User: How can a binder grip a surface where small nonpolar patches lie among arginines and aspartates? The target is an HTH marR-type domain-containing protein from Pseudomonadota, and the design is a 93-residue minibinder.

Target: MTEGPDILAMPGHLIRRLQQQATALFGEAMAETDMRLTPVQFAALSALAHAPGMDQATLAATISYDRATIGGVVDRLVARGVIARAVSQTDRRARVLSLTPEGQALLARARPLVETVQEQILAPLPEAERATFMAQLRRVAGAE

Starting binder: SLRLKIQIKEQNKRIMRVDVTLFGLDQQKHPINMALQRNKDKRAREGLPDVPTASDKVLMAQLAKVDAKIAVQDKVLAAEEARLKQLEAALAS

Computed backbone of the complex, before any changes:
């Protein structure tokens, strides 16, 4: 029953392992492409495709990162030419974010590859168990 | 031009390694920032001055070390992106 150090069965440890595995799968998928996306970069592009014109604080909240950390991510994506900043039409002091045409093309190329990565993350589960697992995971993560 | 295509592929791999390093550093930054925000929120709920504690100063020092590493990697990223643009321009000519 209790085999090995008990930390290995704790949810925090298992979640850390799963994050490491998901990150590795994502990197392996990107390795032979010129897309050069990390998981947080893909999440930012995907969020902006869904709701163009959000500000940085809203983006950070949408993808569950602190604003300071996302600031660096956004700066790098702007420098790369895949995200654009513009002055808000309703508040000239505000800056809003959107995908450039290059960013839209990059996201379109990346999406099917990233979808395959998601399937690979869940591959150890029988197909019939995946919906239940995802429902429980969303509940634990507060993403219901 | 086969040589240039190979160089471009290798340059993309170099840039990806820098992006992966930056992603890891951002992952280290996030919990530190959340801890500082939680401490700030606690002080506000308790009616205390918004003044860093000794615990906050340790977190701020840790954050400064991560930010210094990020600054180094941002410089590397800029240089490697410029090199990629040079290679792409050479291939197009």
């Amino acid at each position: 029953m209790t085999e090995g150090p008990d930390i290995l069965a704790m949810p925090g440890h298992l979640i850390r392992r799963l994050q490491q595995q998901a990150t590795a799968l994502f990197g392996e998928a990107m390795a032979e492409t010129d897309m050069r996306l990390t998981p947080v970069q893909f999440a930012a592009l995907s969020a902006l495709a869904h709701a163009p014109g959000m500000d940085q604080a809203t983006l950070a909240a949408t993808i569950s990162y602190d604003r300071a950390t996302i600031g660096g991510v956004v700066d790098r994506l702007v420098a790369r030419g895949v995200i654009a900043r513009a002055v808000s039409q309703t508040d000239r002091r505000a800056r809003v974010l959107s995908l450039t045409p290059e960013g839209q093309a990059l996201l379109a190329r990346a999406r099917p590859l990233v979808e395959t990565v998601q399937e690979q993350i869940l591959a150890p589960l029988p197909e019939a168990e995946r919906a239940t697992f995802m429902a429980q995971l969303r509940r634990v993560a507060g993403a219901e | 031009s086969l040589r240039l295509k190979i160089q471009i592929k290798e340059q993309n791999k170099r840039i990806m390694r820098v992006d992966v390093t930056l992603f890891g550093l951002d992952q280290q930054k996030h919990p530190i920032n959340m801890a500082l925000q939680r401490n700030k929120d606690k002080r506000a709920r308790e009616g205390l001055p918004d003044v860093p504690t000794a615990s906050d100063k340790v977190l701020m020092a840790q954050l400064a070390k991560v930010d210094a590493k990020i600054a180094v990697q941002d410089k590397v990223l800029a240089a490697e992106e410029a090199r990629l643009k040079q290679l792409e321009a050479a291939l197009a000519s």

Reply: It has to cover those patches while accommodating the charges, here mostly with its first helix and partly with its second. All structures and binding effects that follow are computed, not measured.

User: Does the glutamine 37 to glutamate mutant still hold onto the target as well as before?

Reply: Yes, and it is predicted to hold better, becoming the running best. Neither side chain at this first-helix position keeps a lasting contact with the target, so the contacts don't explain the gain.

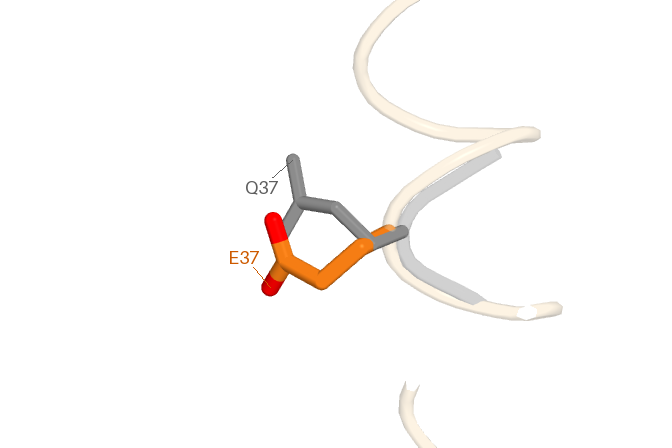
Glutamine 37 to glutamate, old side chain gray and new orange; target residues, otherwise blue, are too distant to appear. Only one of the repeated predictions is pictured each time, with dashes for its possible hydrogen bonds; the discussion ignores those that don't recur across predictions.

User: Is phenylalanine 23 to glutamate harmful or helpful?

Reply: Harmful, the predictions suggest. The first-helix ring rests against target Thr23, Thr38, Pro39 and Val40. Glutamate hydrogen-bonds to Thr38 and still reaches Val40, but that probably cannot repay the lost nonpolar coverage.

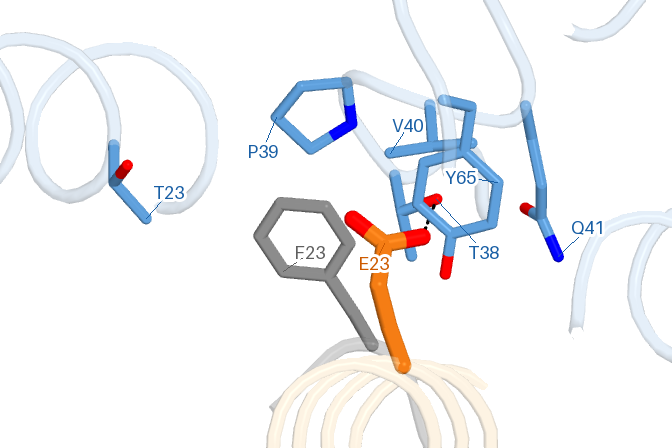
Phenylalanine 23 to glutamate, with target Thr23, Thr38, Pro39 and Val40.

User: Does aspartate 26 to serine, with glutamate 81 to asparagine, make a weaker binder?

Reply: Yes, a far weaker one in the model. The acids, one on each helix, form salt bridges with target Arg76 and Arg36 respectively. Losing both may be the cause, but the mutant cannot be placed reliably on the target.

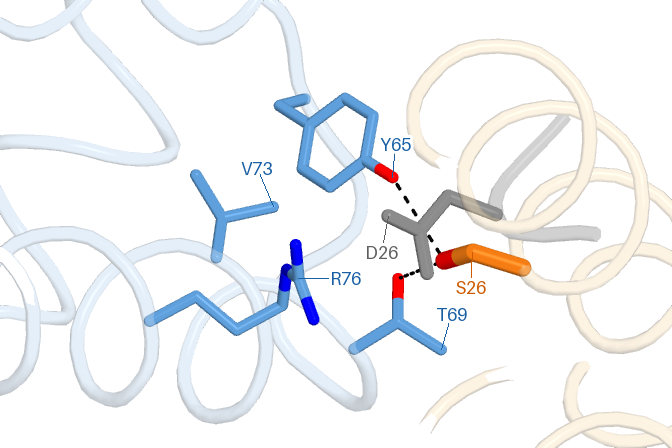
Aspartate 26 to serine, with target Thr69 and Arg76.

User: I'm worried methionine 16 to glutamine might wreck binding. Should I be?

Reply: Yes, binding is predicted to worsen. This first-helix methionine lies against target Arg36, whereas glutamine touches Ala31 and hydrogen-bonds to the Gly27 backbone. A polar amide may suit this spot less than a greasy chain.

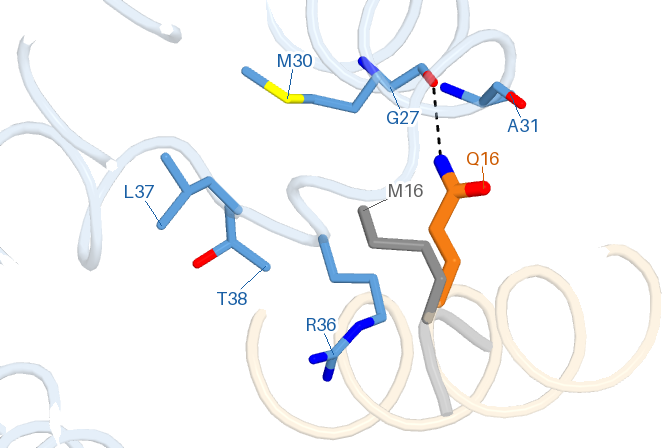
Methionine 16 to glutamine, with target Gly27, Ala31 and Arg36.

User: What verdict would you give phenylalanine 23 to tyrosine plus aspartate 26 to phenylalanine?

Reply: Unfavourable; predicted binding falls steeply. The binder shifts, with its Tyr23 meeting target Val40, Tyr65 and Thr69, and its Phe26 meeting Thr69, Gly72 and Val73. Position 26 loses its salt bridge to target Arg76, and new bridges elsewhere apparently don't compensate. Neither mutation can be blamed alone.

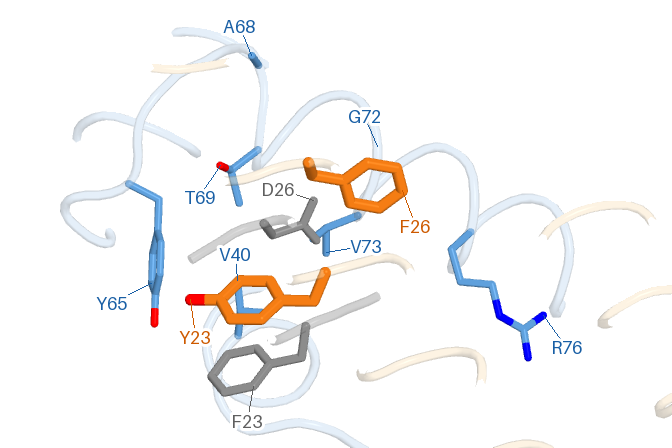
Phenylalanine 23 to tyrosine and aspartate 26 to phenylalanine, with target Val40, Tyr65, Thr69 and Arg76.

User: Does the leucine 77 to glutamate mutant hold on as well as the running best?

Reply: No, it is predicted to hold far less well. This second-helix leucine leans on target Arg76, which glutamate only grazes, and binder Leu22 loses that arginine too. Nonpolar packing seems to matter more here than an opposite charge.

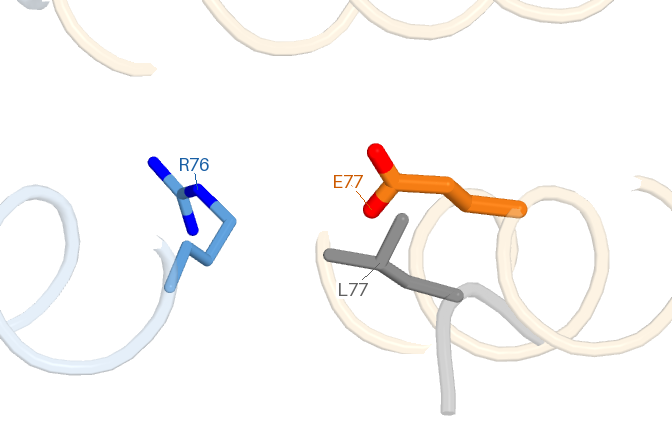
Leucine 77 to glutamate, with target Arg76.

User: Is leucine 22 to histidine, with phenylalanine 23 to tyrosine, harmful or helpful?

Reply: Harmful, according to the model. Tyrosine keeps the phenylalanine's partners, but its first-helix neighbour histidine gives up leucine's contact with target Arg76, and binder Asp26 loses its bridge there. Loosening around that arginine is a plausible cause, though the two mutations aren't separated.

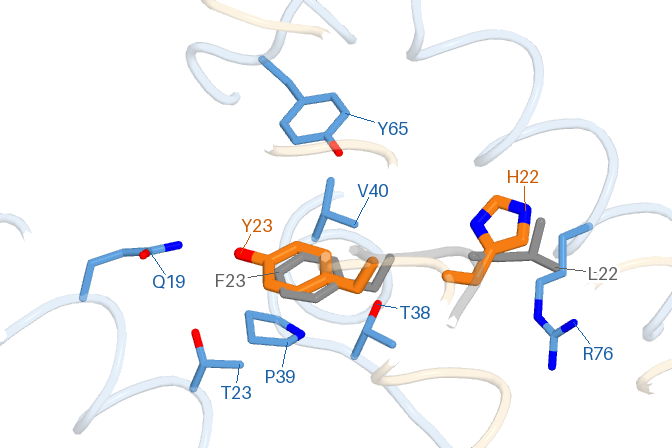
Leucine 22 to histidine and phenylalanine 23 to tyrosine, with target Thr38, Pro39, Val40 and Arg76.

User: Would lysine 29 to tryptophan plus histidine 30 to phenylalanine weaken the binder?

Reply: Yes, it is expected to be much weaker. On the first helix, lysine touches target Ala68, while histidine lies against Tyr65 and hydrogen-bonds to Asp66's side chain and backbone. Phenylalanine cannot make those bonds and tryptophan adds bulk, but no trustworthy bound structure emerges to show which matters.

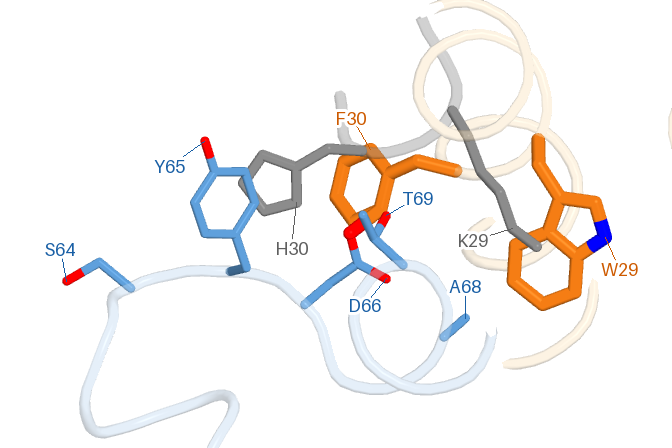
Lysine 29 to tryptophan and histidine 30 to phenylalanine, with target Tyr65, Asp66 and Ala68.

User: Should I worry that methionine 16 to phenylalanine might wreck binding?

Reply: No, it is predicted to enhance binding, and joins Glu37 in the running best. The ring keeps target Arg36 and adds Gly27, Met30 and Ala31. It probably covers this largely nonpolar patch more fully than methionine, without glutamine's cost of burying an amide.

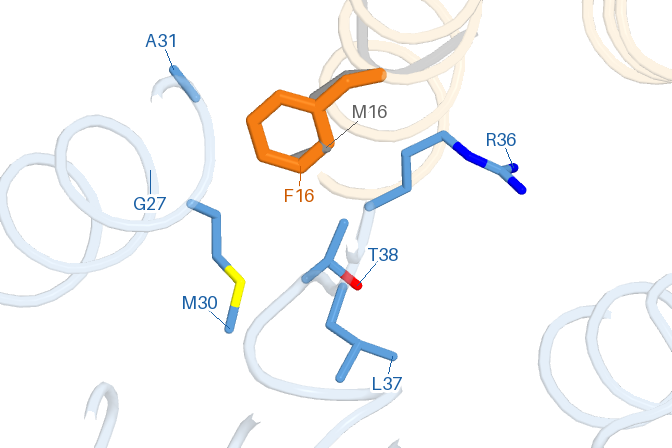
Methionine 16 to phenylalanine, with target Gly27, Met30, Ala31 and Arg36.

User: What is the verdict on isoleucine 15 to arginine?

Reply: Unfavourable; modelled binding goes down. The first-helix isoleucine rests on target Arg36, whereas arginine sits near target Arg80, where like charges probably repel. Binder Asn12 also loses its hold on target Asp34 and Arg36.

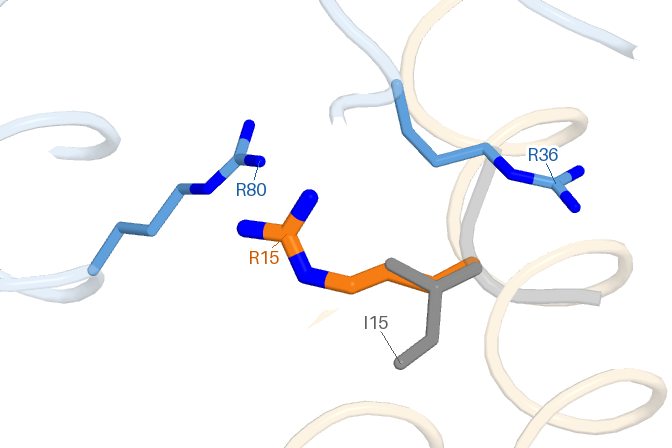
Isoleucine 15 to arginine, with target Arg36 and Arg80.

User: Does the phenylalanine 23 to serine mutant keep its grip?

Reply: No, its predicted grip is far poorer. Of the ring's target partners, serine reaches only Thr38, and binder Gln27 lets go of target Tyr65. As with glutamate, the likely problem is losing a broad nonpolar face.

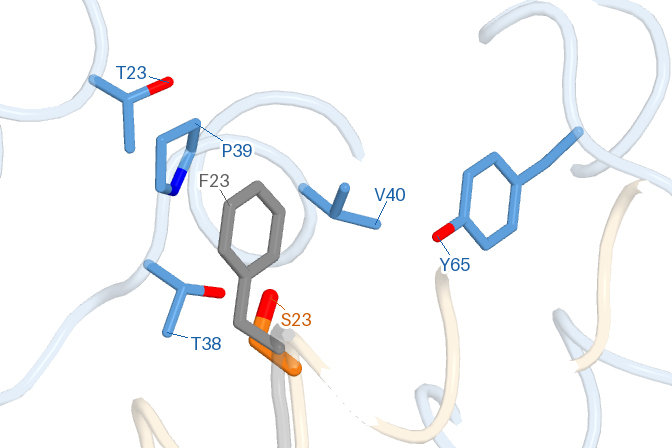
Phenylalanine 23 to serine, with target Thr38, Pro39, Val40 and Tyr65.

User: Is aspartate 19 to asparagine, with asparagine 33 to valine, harmful or helpful?

Reply: Helpful, by prediction, and both first-helix mutations enter the running best. Binder Asp19 only brushes target Arg36, Thr38 and Gln41, while Asn19, whose amide can donate a hydrogen bond, binds the Arg36 backbone. Valine stays against target Asp66 without the earlier hydrogen bond, and binder Glu81 loses its bridge to target Arg36. Either mutation could account for the gain.

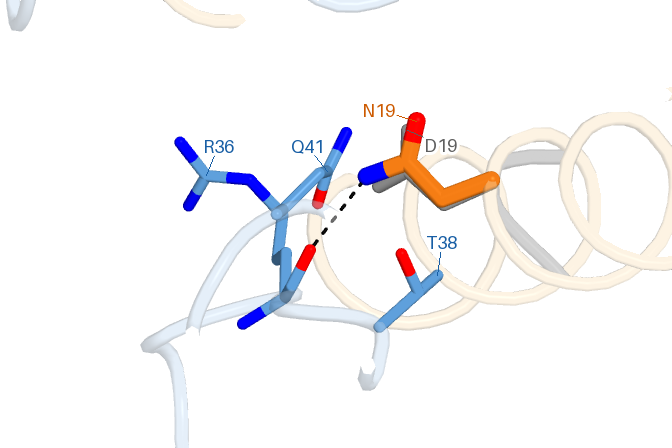
Aspartate 19 to asparagine, with target Arg36, Thr38 and Gln41.

User: Does valine 72 to alanine make this a weaker binder?

Reply: Not weaker, just about equivalent in the model, so the running best stands. Neither residue at this second-helix position steadily engages the target.

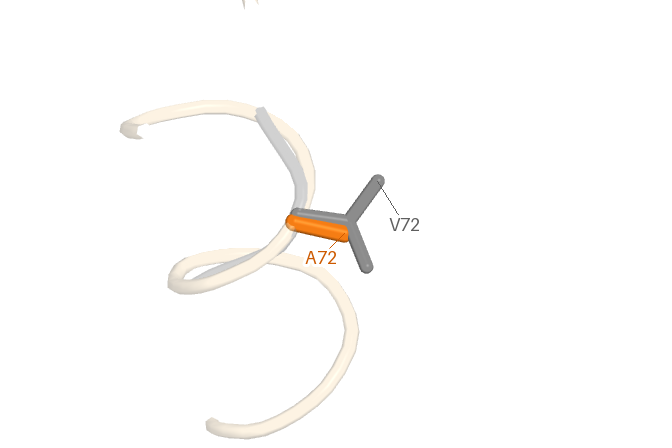
Valine 72 to alanine, with no target residue near enough to draw.

User: I'm worried about phenylalanine 16 to isoleucine plus aspartate 74 to glutamate. Should I be?

Reply: Yes, binding is expected to suffer. Isoleucine retains target Ala31 and Arg36 but misses Gly27 and Met30. On the second helix, glutamate preserves the salt bridge to target Arg76 and adds packing. Losing the ring looks the likelier cause, though neither mutation is tested alone.

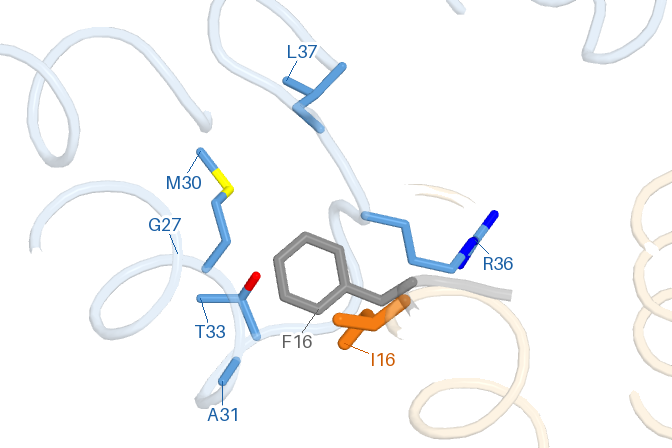
Phenylalanine 16 to isoleucine, with target Gly27, Met30, Ala31 and Arg36.

User: What verdict would you give lysine 29 to asparagine?

Reply: Unfavourable; computed binding drops sharply. In the running best, lysine lies across target Ala68 and Thr69. Asparagine only skims Thr69, and binder Gln27 loses its packing against target Tyr65. The shorter chain probably lacks the reach.

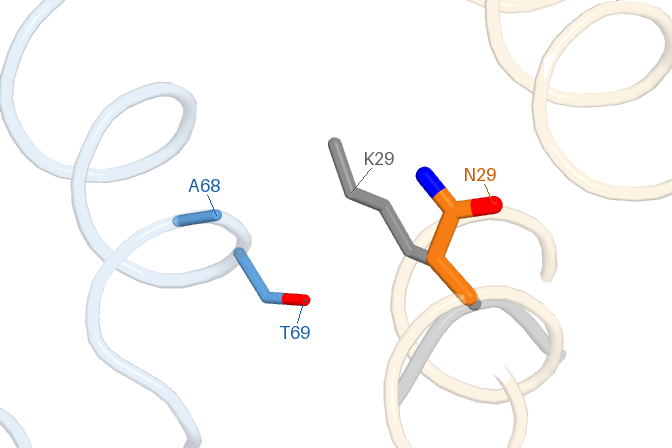
Lysine 29 to asparagine, with target Ala68 and Thr69.

User: Does the leucine 22 to alanine mutant hold on as well as before?

Reply: No, it is modelled to hold less well. Alanine still touches target Arg76, but nearby contacts rearrange: binder Asn19 loses its bond to the target backbone, and binder Phe23 leaves target Thr38. Leucine's bulk may help seat the helix.

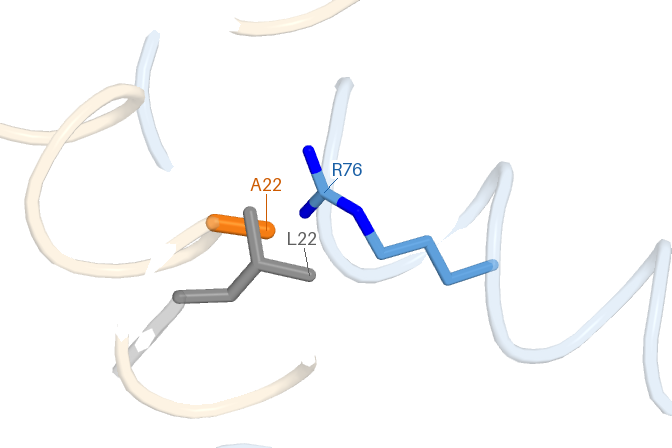
Leucine 22 to alanine, with target Arg76.

User: Is isoleucine 15 to asparagine harmful or helpful?

Reply: Neither, the prediction suggests, so the running best keeps isoleucine. Asparagine also rests on target Arg36, which gains a salt bridge from binder Glu81 and contact with binder Leu84. This position seems to tolerate a neutral polar group better than arginine.

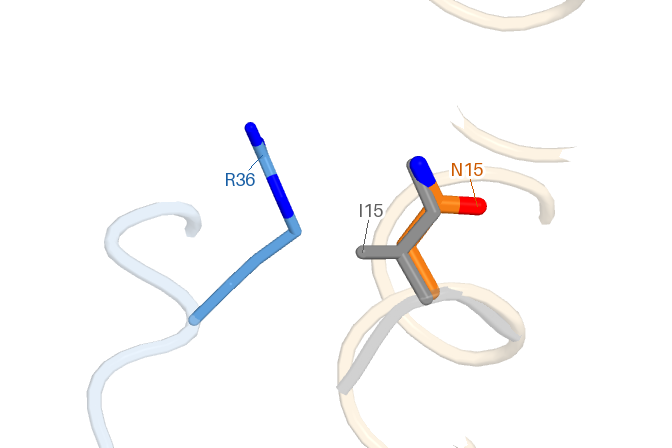
Isoleucine 15 to asparagine, with target Arg36.

User: Which design is best overall?

Reply: The one combining glutamine 37 to glutamate, methionine 16 to phenylalanine, aspartate 19 to asparagine and asparagine 33 to valine. It is predicted to bind far better than the start, with a confidently modelled interface.

Final binder: SLRLKIQIKEQNKRIFRVNVTLFGLDQQKHPIVMALERNKDKRAREGLPDVPTASDKVLMAQLAKVDAKIAVQDKVLAAEEARLKQLEAALAS

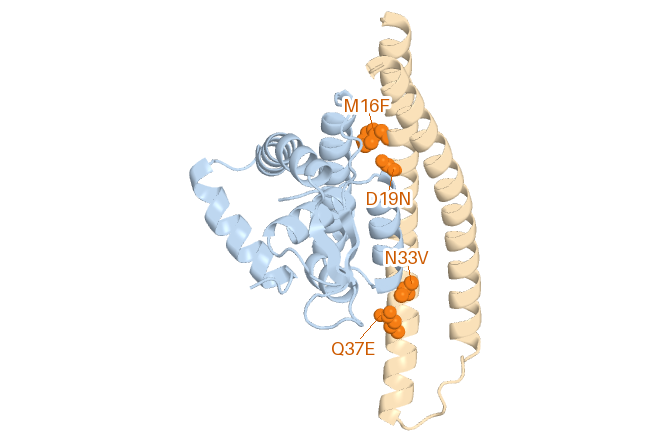
The final complex, target pale blue and binder pale orange, with changed side chains as orange spheres.

User: What does this target want from a binder?

Reply: The predictions favor phenylalanine at binder positions 16 and 23, the first covering target Gly27, Met30, Ala31 and Arg36, the second Thr38, Pro39 and Val40. Around target Arg76 they favor both packing and charge, from binder Leu22 and Leu77 and the acids Asp26 and Asp74.

They also favor the long binder Lys29 across target Ala68 and Thr69, alongside hydrogen bonds from binder Asn12 and Asn19 to target Arg36, binder Gln27 to target Tyr65, and binder His30 to target Asp66. Binder Glu37 helps for reasons the contacts don't reveal.

On the binder, they argue against trading either phenylalanine for a smaller polar residue, shortening Leu22 or Lys29, swapping Leu77 for an acid, or placing arginine at position 15, beside the target's own positive charge.